Client: The target is the HTH iclR-type domain-containing protein from Syntrophorhabdus sp. PtaB.Bin047, and the binder is a nanobody.
Target sequence: MEQKKQRDYTIEVVDNAVTILLALGVPEYIQLSLKEISTTLNISSNITFRVLKTLEKRQLVEEVNGKWQVLPRTLSSPIPLPFSHDR
Starting binder sequence: EVQLQASGGGLVQAGGSLRLSCAASRSISSMISMGWYRQAPGKQRELVASINNDGTTYYPDSVKGRFAISRDNAENTVYLQMNSLKPEDTAVYYCNTVDYSRRFFWGQGTQVTVSS

This is the structural model for those sequences.
Amino acid sequence: MEQKKQRDYTIEVVDNAVTILLALGVPEYIQLSLKEISTTLNISSNITFRVLKTLEKRQLVEEVNGKWQVLPRTLSSPIPLPFSHDR
Amino acid sequence: EVQLQASGGGLVQAGGSLRLSCAASRSISSMISMGWYRQAPGKQRELVASINNDGTTYYPDSVKGRFAISRDNAENTVYLQMNSLKPEDTAVYYCNTVDYSRRFFWGQGTQVTVSS
């Protein structure tokens, strides 16, 4: 019986994007500037900017007065956020 | 799971000072960052200070020069020194931590009220 080694399937840029999205909207909706996201999550400003623009293109986040936030109800976010609550 | 307990809020006159404390149930040296946020009625929660594990601090322009975040790893406590307080600083203040899995943990808020 062959045992399968555990693999790390994390794609770093995808992990960064999910992390930023969750930080803005789970468990609390918060607003953060580009610099605040970069410093709080320790993700470079260049990656953070490209992630935010990608999420914006997909209508998951928006920038209001220099701060980024999850789009609250503009399109009724149909995408469930993938995490356990309260454990 | 990290439990956070914030304290030190209260009523203060404009121009006054307050010091907030946030005690953590686990070692804060194992966190990526610690921070203070505030939320005024009808507004979203906003960052007012953060400190990373390497000691790097960040402040938005609205509080820079007036607020100072610090931490004591031995006591698992994060502090926010608030000076030159203004009525627009009135809010509920929350501390938070971000672990190495980049999950956010929040404490209960402490009310800060600045009278004119």
Structures and binding effects alike are computed, not measured: each verdict rests on how a structure prediction model scored the interface.

Client: Counting straight along each chain, the first trial makes S50Y/Y58E, two changes in the binder's CDR2. Rate S50Y/Y58E as a modification to the binder's binding.

Consultant: Harmful, most likely. In the starting design, Tyr58 lies against the target's Lys35 and Glu36 and hydrogen-bonds to Glu36. Glu58 is modelled in a salt bridge with Lys35 instead, while Tyr50 gains contact with Thr39 and Thr40, where Ser50 only grazed Thr39. One possible reason is that Glu58 brings a negative charge close to the target's own Glu36. The starting design stays the best design so far.

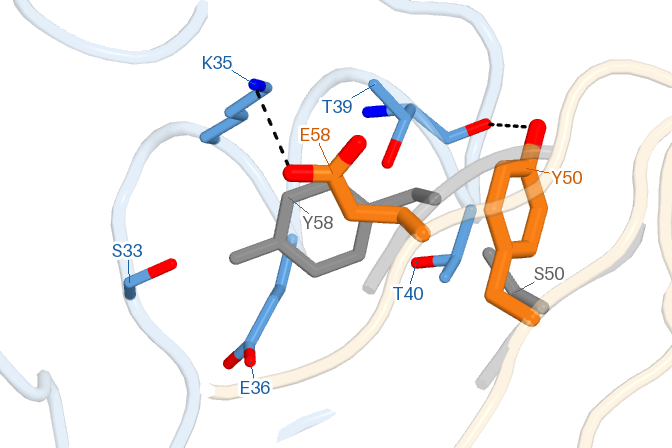
S50Y/Y58E, with old side chains gray, new ones orange, and the target's Ser33, Lys35, Glu36, Thr39 and Thr40 blue. The close-ups each come from a single predicted structure, whose polar contacts are dashed; the text counts only contacts that most of the models share.

Client: The next trial returns to the starting design and makes Y58L/S101G, the second change being in CDR3. Does Y58L/S101G favour binding or disfavour it?

Consultant: It favours binding, by the prediction. Leu58 gives up the hydrogen bond to Glu36 but rests on Lys35, Glu36 and Thr39. Residue 101 has no steady target contact before or after. Elsewhere, the binder's Arg102 gains a salt bridge with Asp15, though it loses a hydrogen bond to the backbone of Leu41. Perhaps a greasy side chain suits the carbon-rich parts of Lys35 and Thr39, but the two changes aren't separated here. Both carry forward.

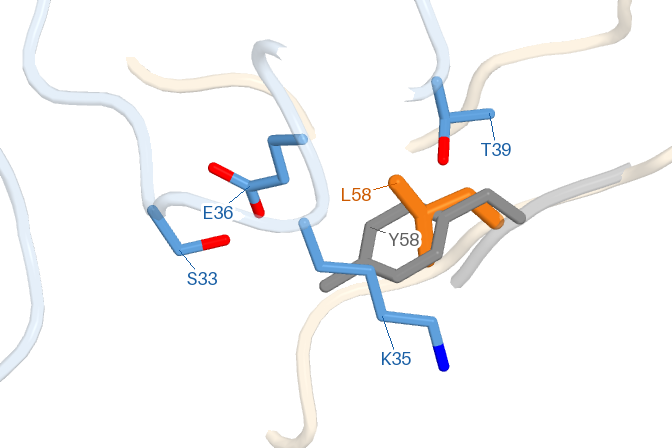
Y58L beside the target's Ser33, Lys35, Glu36 and Thr39.

Client: On that new best, a trial makes I32L/R102G, in CDR1 and CDR3. Does I32L/R102G make this binder a better binder?

Consultant: No, a much worse one, as predicted. Leu32 keeps Ile32's contacts with the target's Leu41 and Asn42. Arg102 had a salt bridge with Asp15, a hydrogen bond to Asn16, and contacts with Thr19 and Ile43; Gly102 merely grazes Thr19 and Leu41. Glycine has no side chain to replace any of that, which is the likelier source of the loss. Neither change is kept.

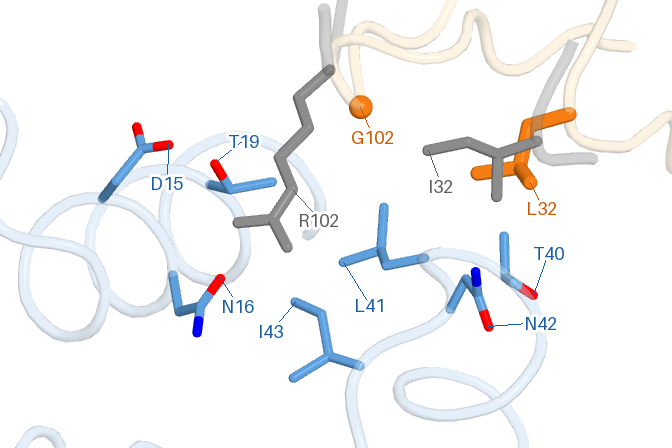
I32L/R102G beside the target's Asp15, Asn16, Thr19, Thr40, Leu41, Asn42 and Ile43.

Client: Another trial makes V98P/R102L, both in CDR3. Rate V98P/R102L as a modification to the binder's binding.

Consultant: Strongly harmful, most likely, in the model's view. In the best design so far, Val98 touches the target's Leu41 and Arg102 pairs with Asp15. With the changes, the model settles on no trustworthy placement, so the new contacts can't be read. Leucine can't offer a charge to Asp15, and proline may stiffen the loop, but the trial doesn't divide the blame. The best design is unchanged.

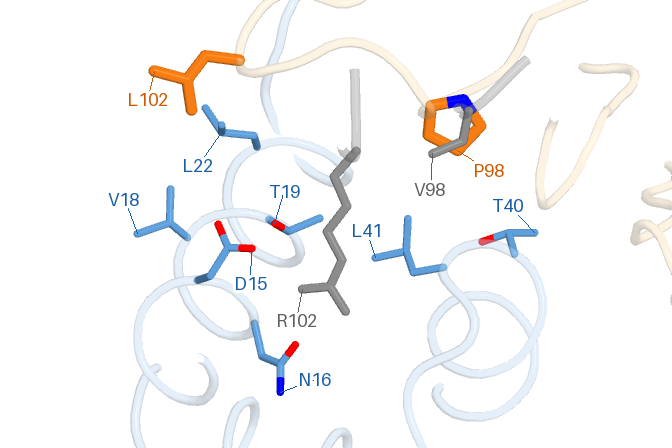
V98P/R102L laid onto the earlier design's pose, beside the target's Asp15, Asn16, Val18, Thr19, Leu22, Thr40 and Leu41.

Client: Next come L58Y/F104R, in CDR2 and CDR3. Does L58Y/F104R favour binding or disfavour it?

Consultant: It strongly disfavours it, by prediction. Tyr58 recovers the hydrogen bond to Glu36 but loses Thr39. Phe104 sat against the target's Thr19, Ala23 and Leu41; Arg104 keeps only Ala23. A charged side chain probably sits poorly in such a largely nonpolar spot. The pair is dropped, with each change's share unresolved.

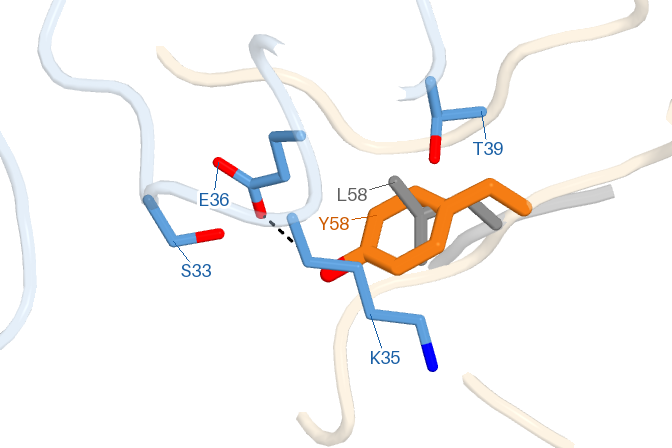
L58Y beside the target's Ser33, Lys35, Glu36 and Thr39.

Client: A gentler-looking pair follows: I32F/F104Y. Does I32F/F104Y make this binder a better binder?

Consultant: No, a far worse one is predicted. Ile32 had touched Leu41 and Asn42, and Phe104 had covered Thr19, Ala23 and Leu41. The changed binder gets no dependable pose, so its contacts are unknown. Tyrosine's added hydroxyl may be unwelcome beside Ala23 and Leu41, though the bulkier Phe32 could equally be at fault. The best design so far stands.

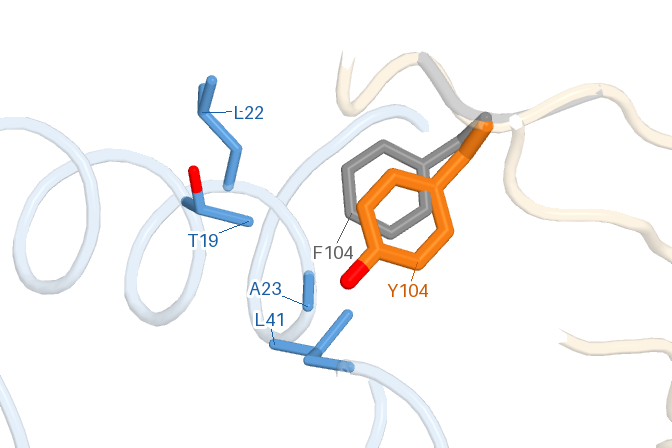
F104Y laid onto the earlier design's pose, beside the target's Thr19, Leu22, Ala23 and Leu41.

Client: Then N52L/F104D, in CDR2 and CDR3. Rate N52L/F104D as a modification to the binder's binding.

Consultant: Very harmful, most likely, on the computed ranking. Asn52 hydrogen-bonds to the backbone of the target's Thr39 through its side chain, which leucine can't do. Asp104 would put a charge where Phe104 meets nonpolar neighbours. Either could matter, and with no reliable pose the contacts can't say which. Both changes are discarded.

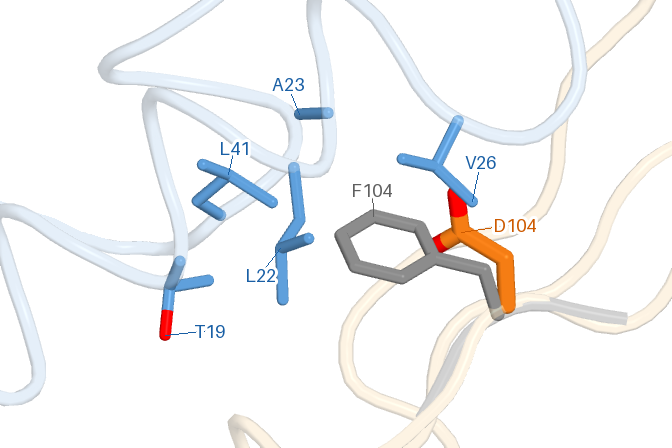
F104D laid onto the earlier design's pose, beside the target's Thr19, Leu22, Ala23, Val26 and Leu41.

Client: The next trial makes S33K/R102D, in CDR1 and CDR3. Does S33K/R102D favour binding or disfavour it?

Consultant: It disfavours it heavily, the model predicts. The binder's Ser33 touches Thr40 and hydrogen-bonds to its backbone, and Arg102 pairs with Asp15. Asp102 would set like charge against like at Asp15, a plausible cause, while Lys33 is much larger than serine. No credible pose emerges to separate them, and the best design is kept.

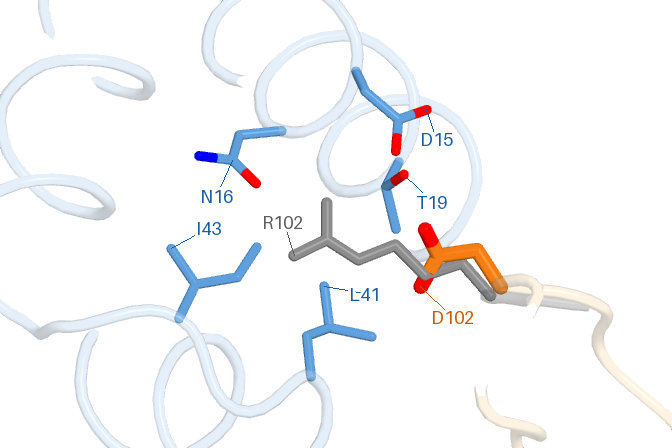
R102D laid onto the earlier design's pose, beside the target's Asp15, Asn16, Thr19, Leu41 and Ile43.

Client: Now T56S/L58Y, both in CDR2. Does T56S/L58Y make this binder a better binder?

Consultant: No, a worse one, by prediction. Residue 56 has no steady contact with the target as threonine or serine. Tyr58 again trades Leu58's contact with Thr39 for a hydrogen bond to Glu36. Since position 56 is idle, the loss probably comes mostly from position 58, where the leucine's greasy contact seems worth more than the tyrosine's hydrogen bond. Leu58 stays.

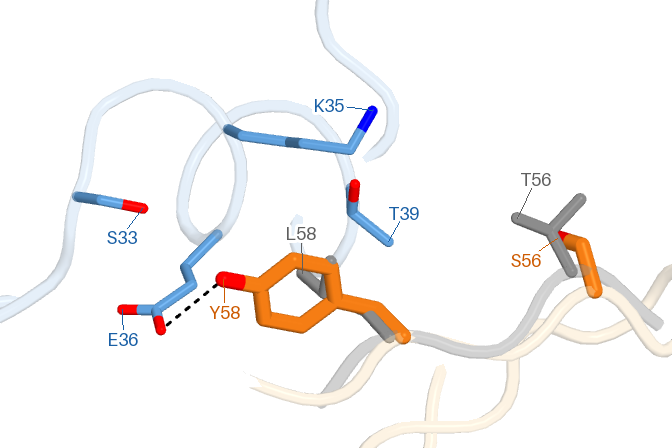
T56S/L58Y beside the target's Ser33, Lys35, Glu36 and Thr39.

Client: A trial makes S33R/T56Y, in CDR1 and CDR2. Rate S33R/T56Y as a modification to the binder's binding.

Consultant: Severely harmful, most likely, as modelled. Ser33 is small and close to Thr40, whereas Thr56 touches nothing steadily. The large, charged Arg33 may simply not fit, but Tyr56 is bulky too, and the model finds no pose firm enough to judge. Neither change goes forward.

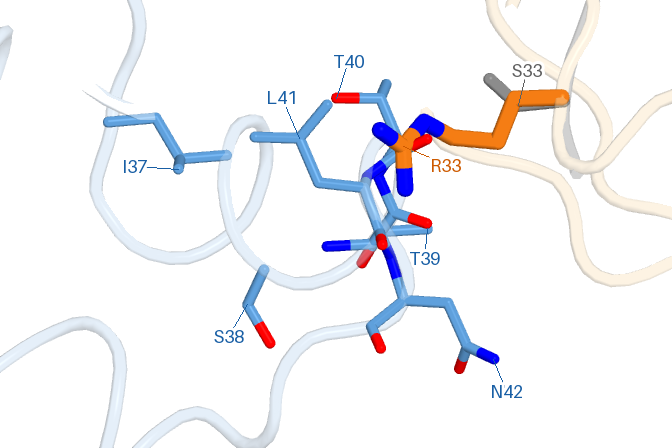
S33R laid onto the earlier design's pose, beside the target's Ile37, Ser38, Thr39, Thr40, Leu41 and Asn42.

Client: Next, S33L/F104L. Does S33L/F104L favour binding or disfavour it?

Consultant: It is predicted to disfavour it strongly. Leu33 can't make the side-chain hydrogen bond that Ser33 makes to Thr40's backbone. Leu104 stays nonpolar but is smaller than phenylalanine and lacks its ring, so it may cover Thr19, Ala23 and Leu41 less well. The pose is again too uncertain to apportion the loss, and the best design so far holds.

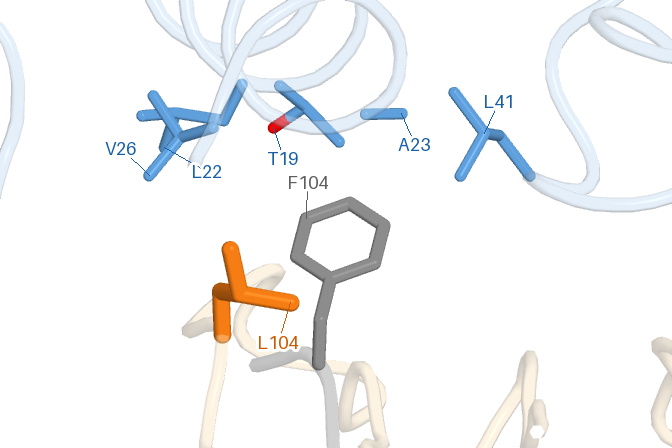
F104L beside the target's Thr19, Leu22, Ala23, Val26 and Leu41.

Client: Then T56L/R102Q, in CDR2 and CDR3. Does T56L/R102Q make this binder a better binder?

Consultant: No, a worse one, according to the prediction. Leu56 is as idle as Thr56. Gln102 still touches Thr19 and hydrogen-bonds to Leu41's backbone, but it loses Asp15, Asn16 and Ile43. Glutamine is polar but uncharged, so it can't replace the salt bridge, the likeliest reason for the drop. Arg102 remains.

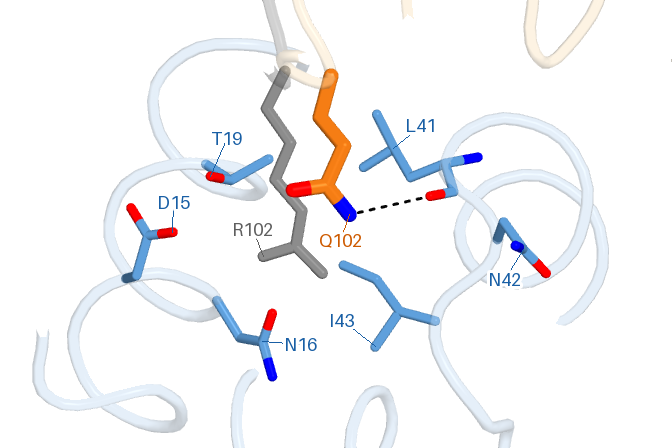
R102Q beside the target's Asp15, Asn16, Thr19, Leu41, Asn42 and Ile43.

Client: The following trial makes L58M/F104L. Rate L58M/F104L as a modification to the binder's binding.

Consultant: Harmful, most likely, by the computed ranking. Met58 keeps all of Leu58's contacts: Lys35, Glu36 and Thr39. Leu104 keeps Ala23 but loses Thr19 and Leu41, and Arg102's salt bridge with Asp15 disappears. That points towards the smaller side chain at 104, without proving it. Both changes are set aside.

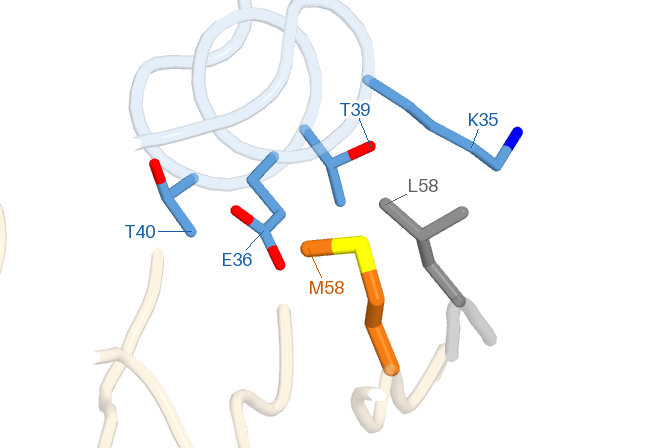
L58M beside the target's Lys35, Glu36, Thr39 and Thr40.

Client: Now I32T/V98L, in CDR1 and CDR3. Does I32T/V98L favour binding or disfavour it?

Consultant: It favours it, the model predicts. Thr32 loses Ile32's contacts with Leu41 and Asn42, while Leu98 touches Leu41 just as Val98 did. The contacts alone don't explain the gain; leucine's extra bulk may fill the space by Leu41 better. Both changes carry forward together, joining Leu58 and Gly101.

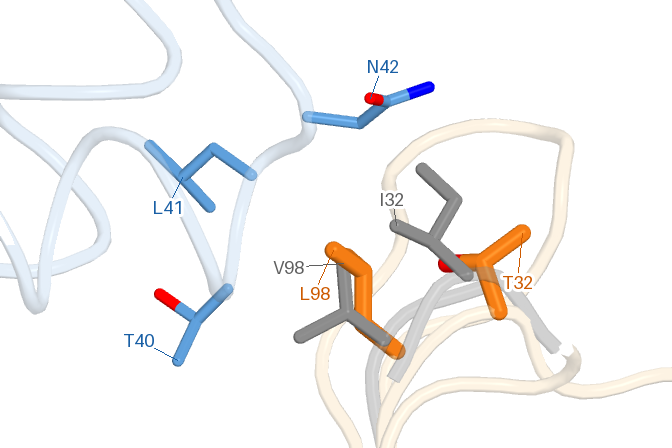
I32T/V98L beside the target's Thr40, Leu41 and Asn42.

Client: On this new best, a trial makes N52Q/R102Y. Does N52Q/R102Y make this binder a better binder?

Consultant: No, a much worse one is predicted. Gln52 preserves the hydrogen bond to Thr39's backbone and adds contact with Thr39. Tyr102, however, only skims Thr19 and Leu41, and has no positive charge for Asp15. The contacts therefore implicate position 102 more than 52, though the two were changed together. The best design is unchanged.

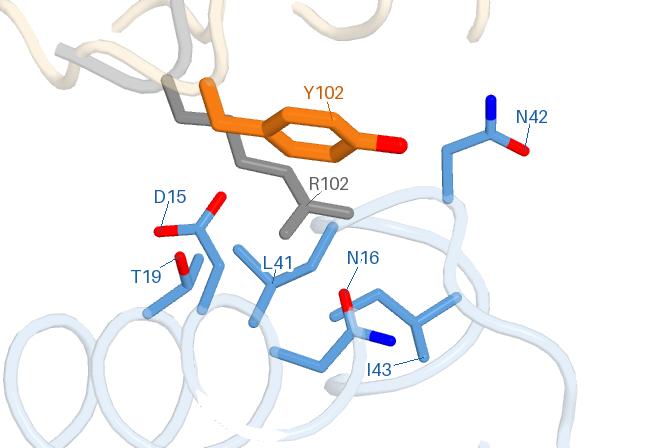
R102Y beside the target's Asp15, Asn16, Thr19, Leu41, Asn42 and Ile43.

Client: And S33F/S50D, in CDR1 and CDR2? Rate S33F/S50D as a modification to the binder's binding.

Consultant: Highly harmful, most likely, in the model's estimate. Ser33 rests on Thr40 and Ser50 just brushes it. Phe33 is far larger and Asp50 adds a charge, so either might disturb this close approach. Without a convincing pose, the cause stays open, and neither change is adopted.

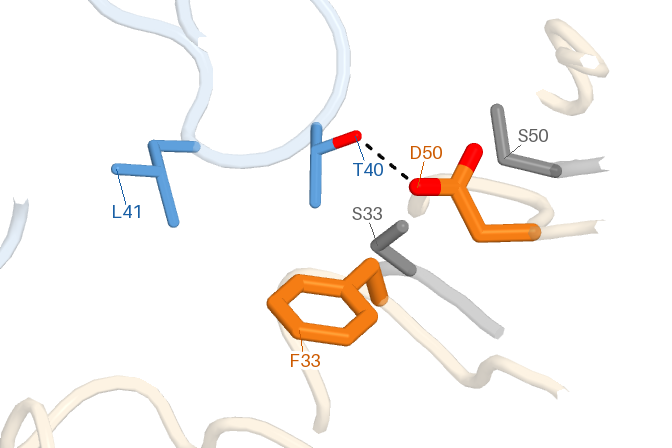
S33F/S50D beside the target's Thr40 and Leu41.

Client: Which design is the overall best, then?

Consultant: The one carrying I32T, Y58L, V98L and S101G, predicted to be a far better binder than the starting design, with moderate confidence in its interface.
Best design sequence: EVQLQASGGGLVQAGGSLRLSCAASRSISSMTSMGWYRQAPGKQRELVASINNDGTTLYPDSVKGRFAISRDNAENTVYLQMNSLKPEDTAVYYCNTLDYGRRFFWGQGTQVTVSS

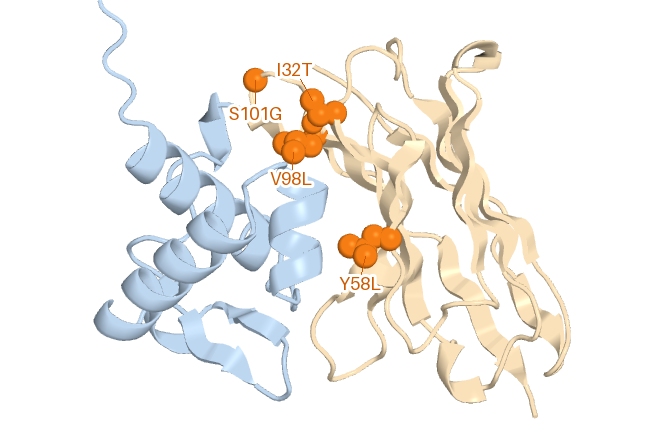
The whole final complex, target pale blue and binder pale orange, with the side chains that differ from the start as orange spheres.

Client: What does this target want from a binder?

Consultant: The predictions favor a positive charge at 102, where arginine meets Asp15 and Asn16; Gly, Leu, Asp, Gln and Tyr all fared worse, always alongside another change. At 104 they favor phenylalanine against Thr19, Leu22, Ala23 and Leu41. Arg, Asp, Tyr and Leu all lost there, so avoid charge, an added hydroxyl or lost bulk, again with the caveat of paired changes.

At 58, a greasy leucine on Lys35, Glu36 and Thr39 looks better than tyrosine, and glutamate did poorly. Position 98 seems to want a nonpolar side chain by Leu41, leucine being in the best design and proline in a failed pair. Keep 33 small: Lys, Arg, Leu and Phe all came with large predicted losses. At 52, asparagine's hydrogen bond to Thr39's backbone is worth keeping, though its value was never isolated.

Position 32 can apparently do without target contact, and 56 makes none. The framework also contributes, with Tyr37, Gln44, Arg45 and Trp106 along the target's loop from Pro27 to Gln31 and Leu47 on Glu36, but no trial changed those residues, so their importance is inferred from contacts alone.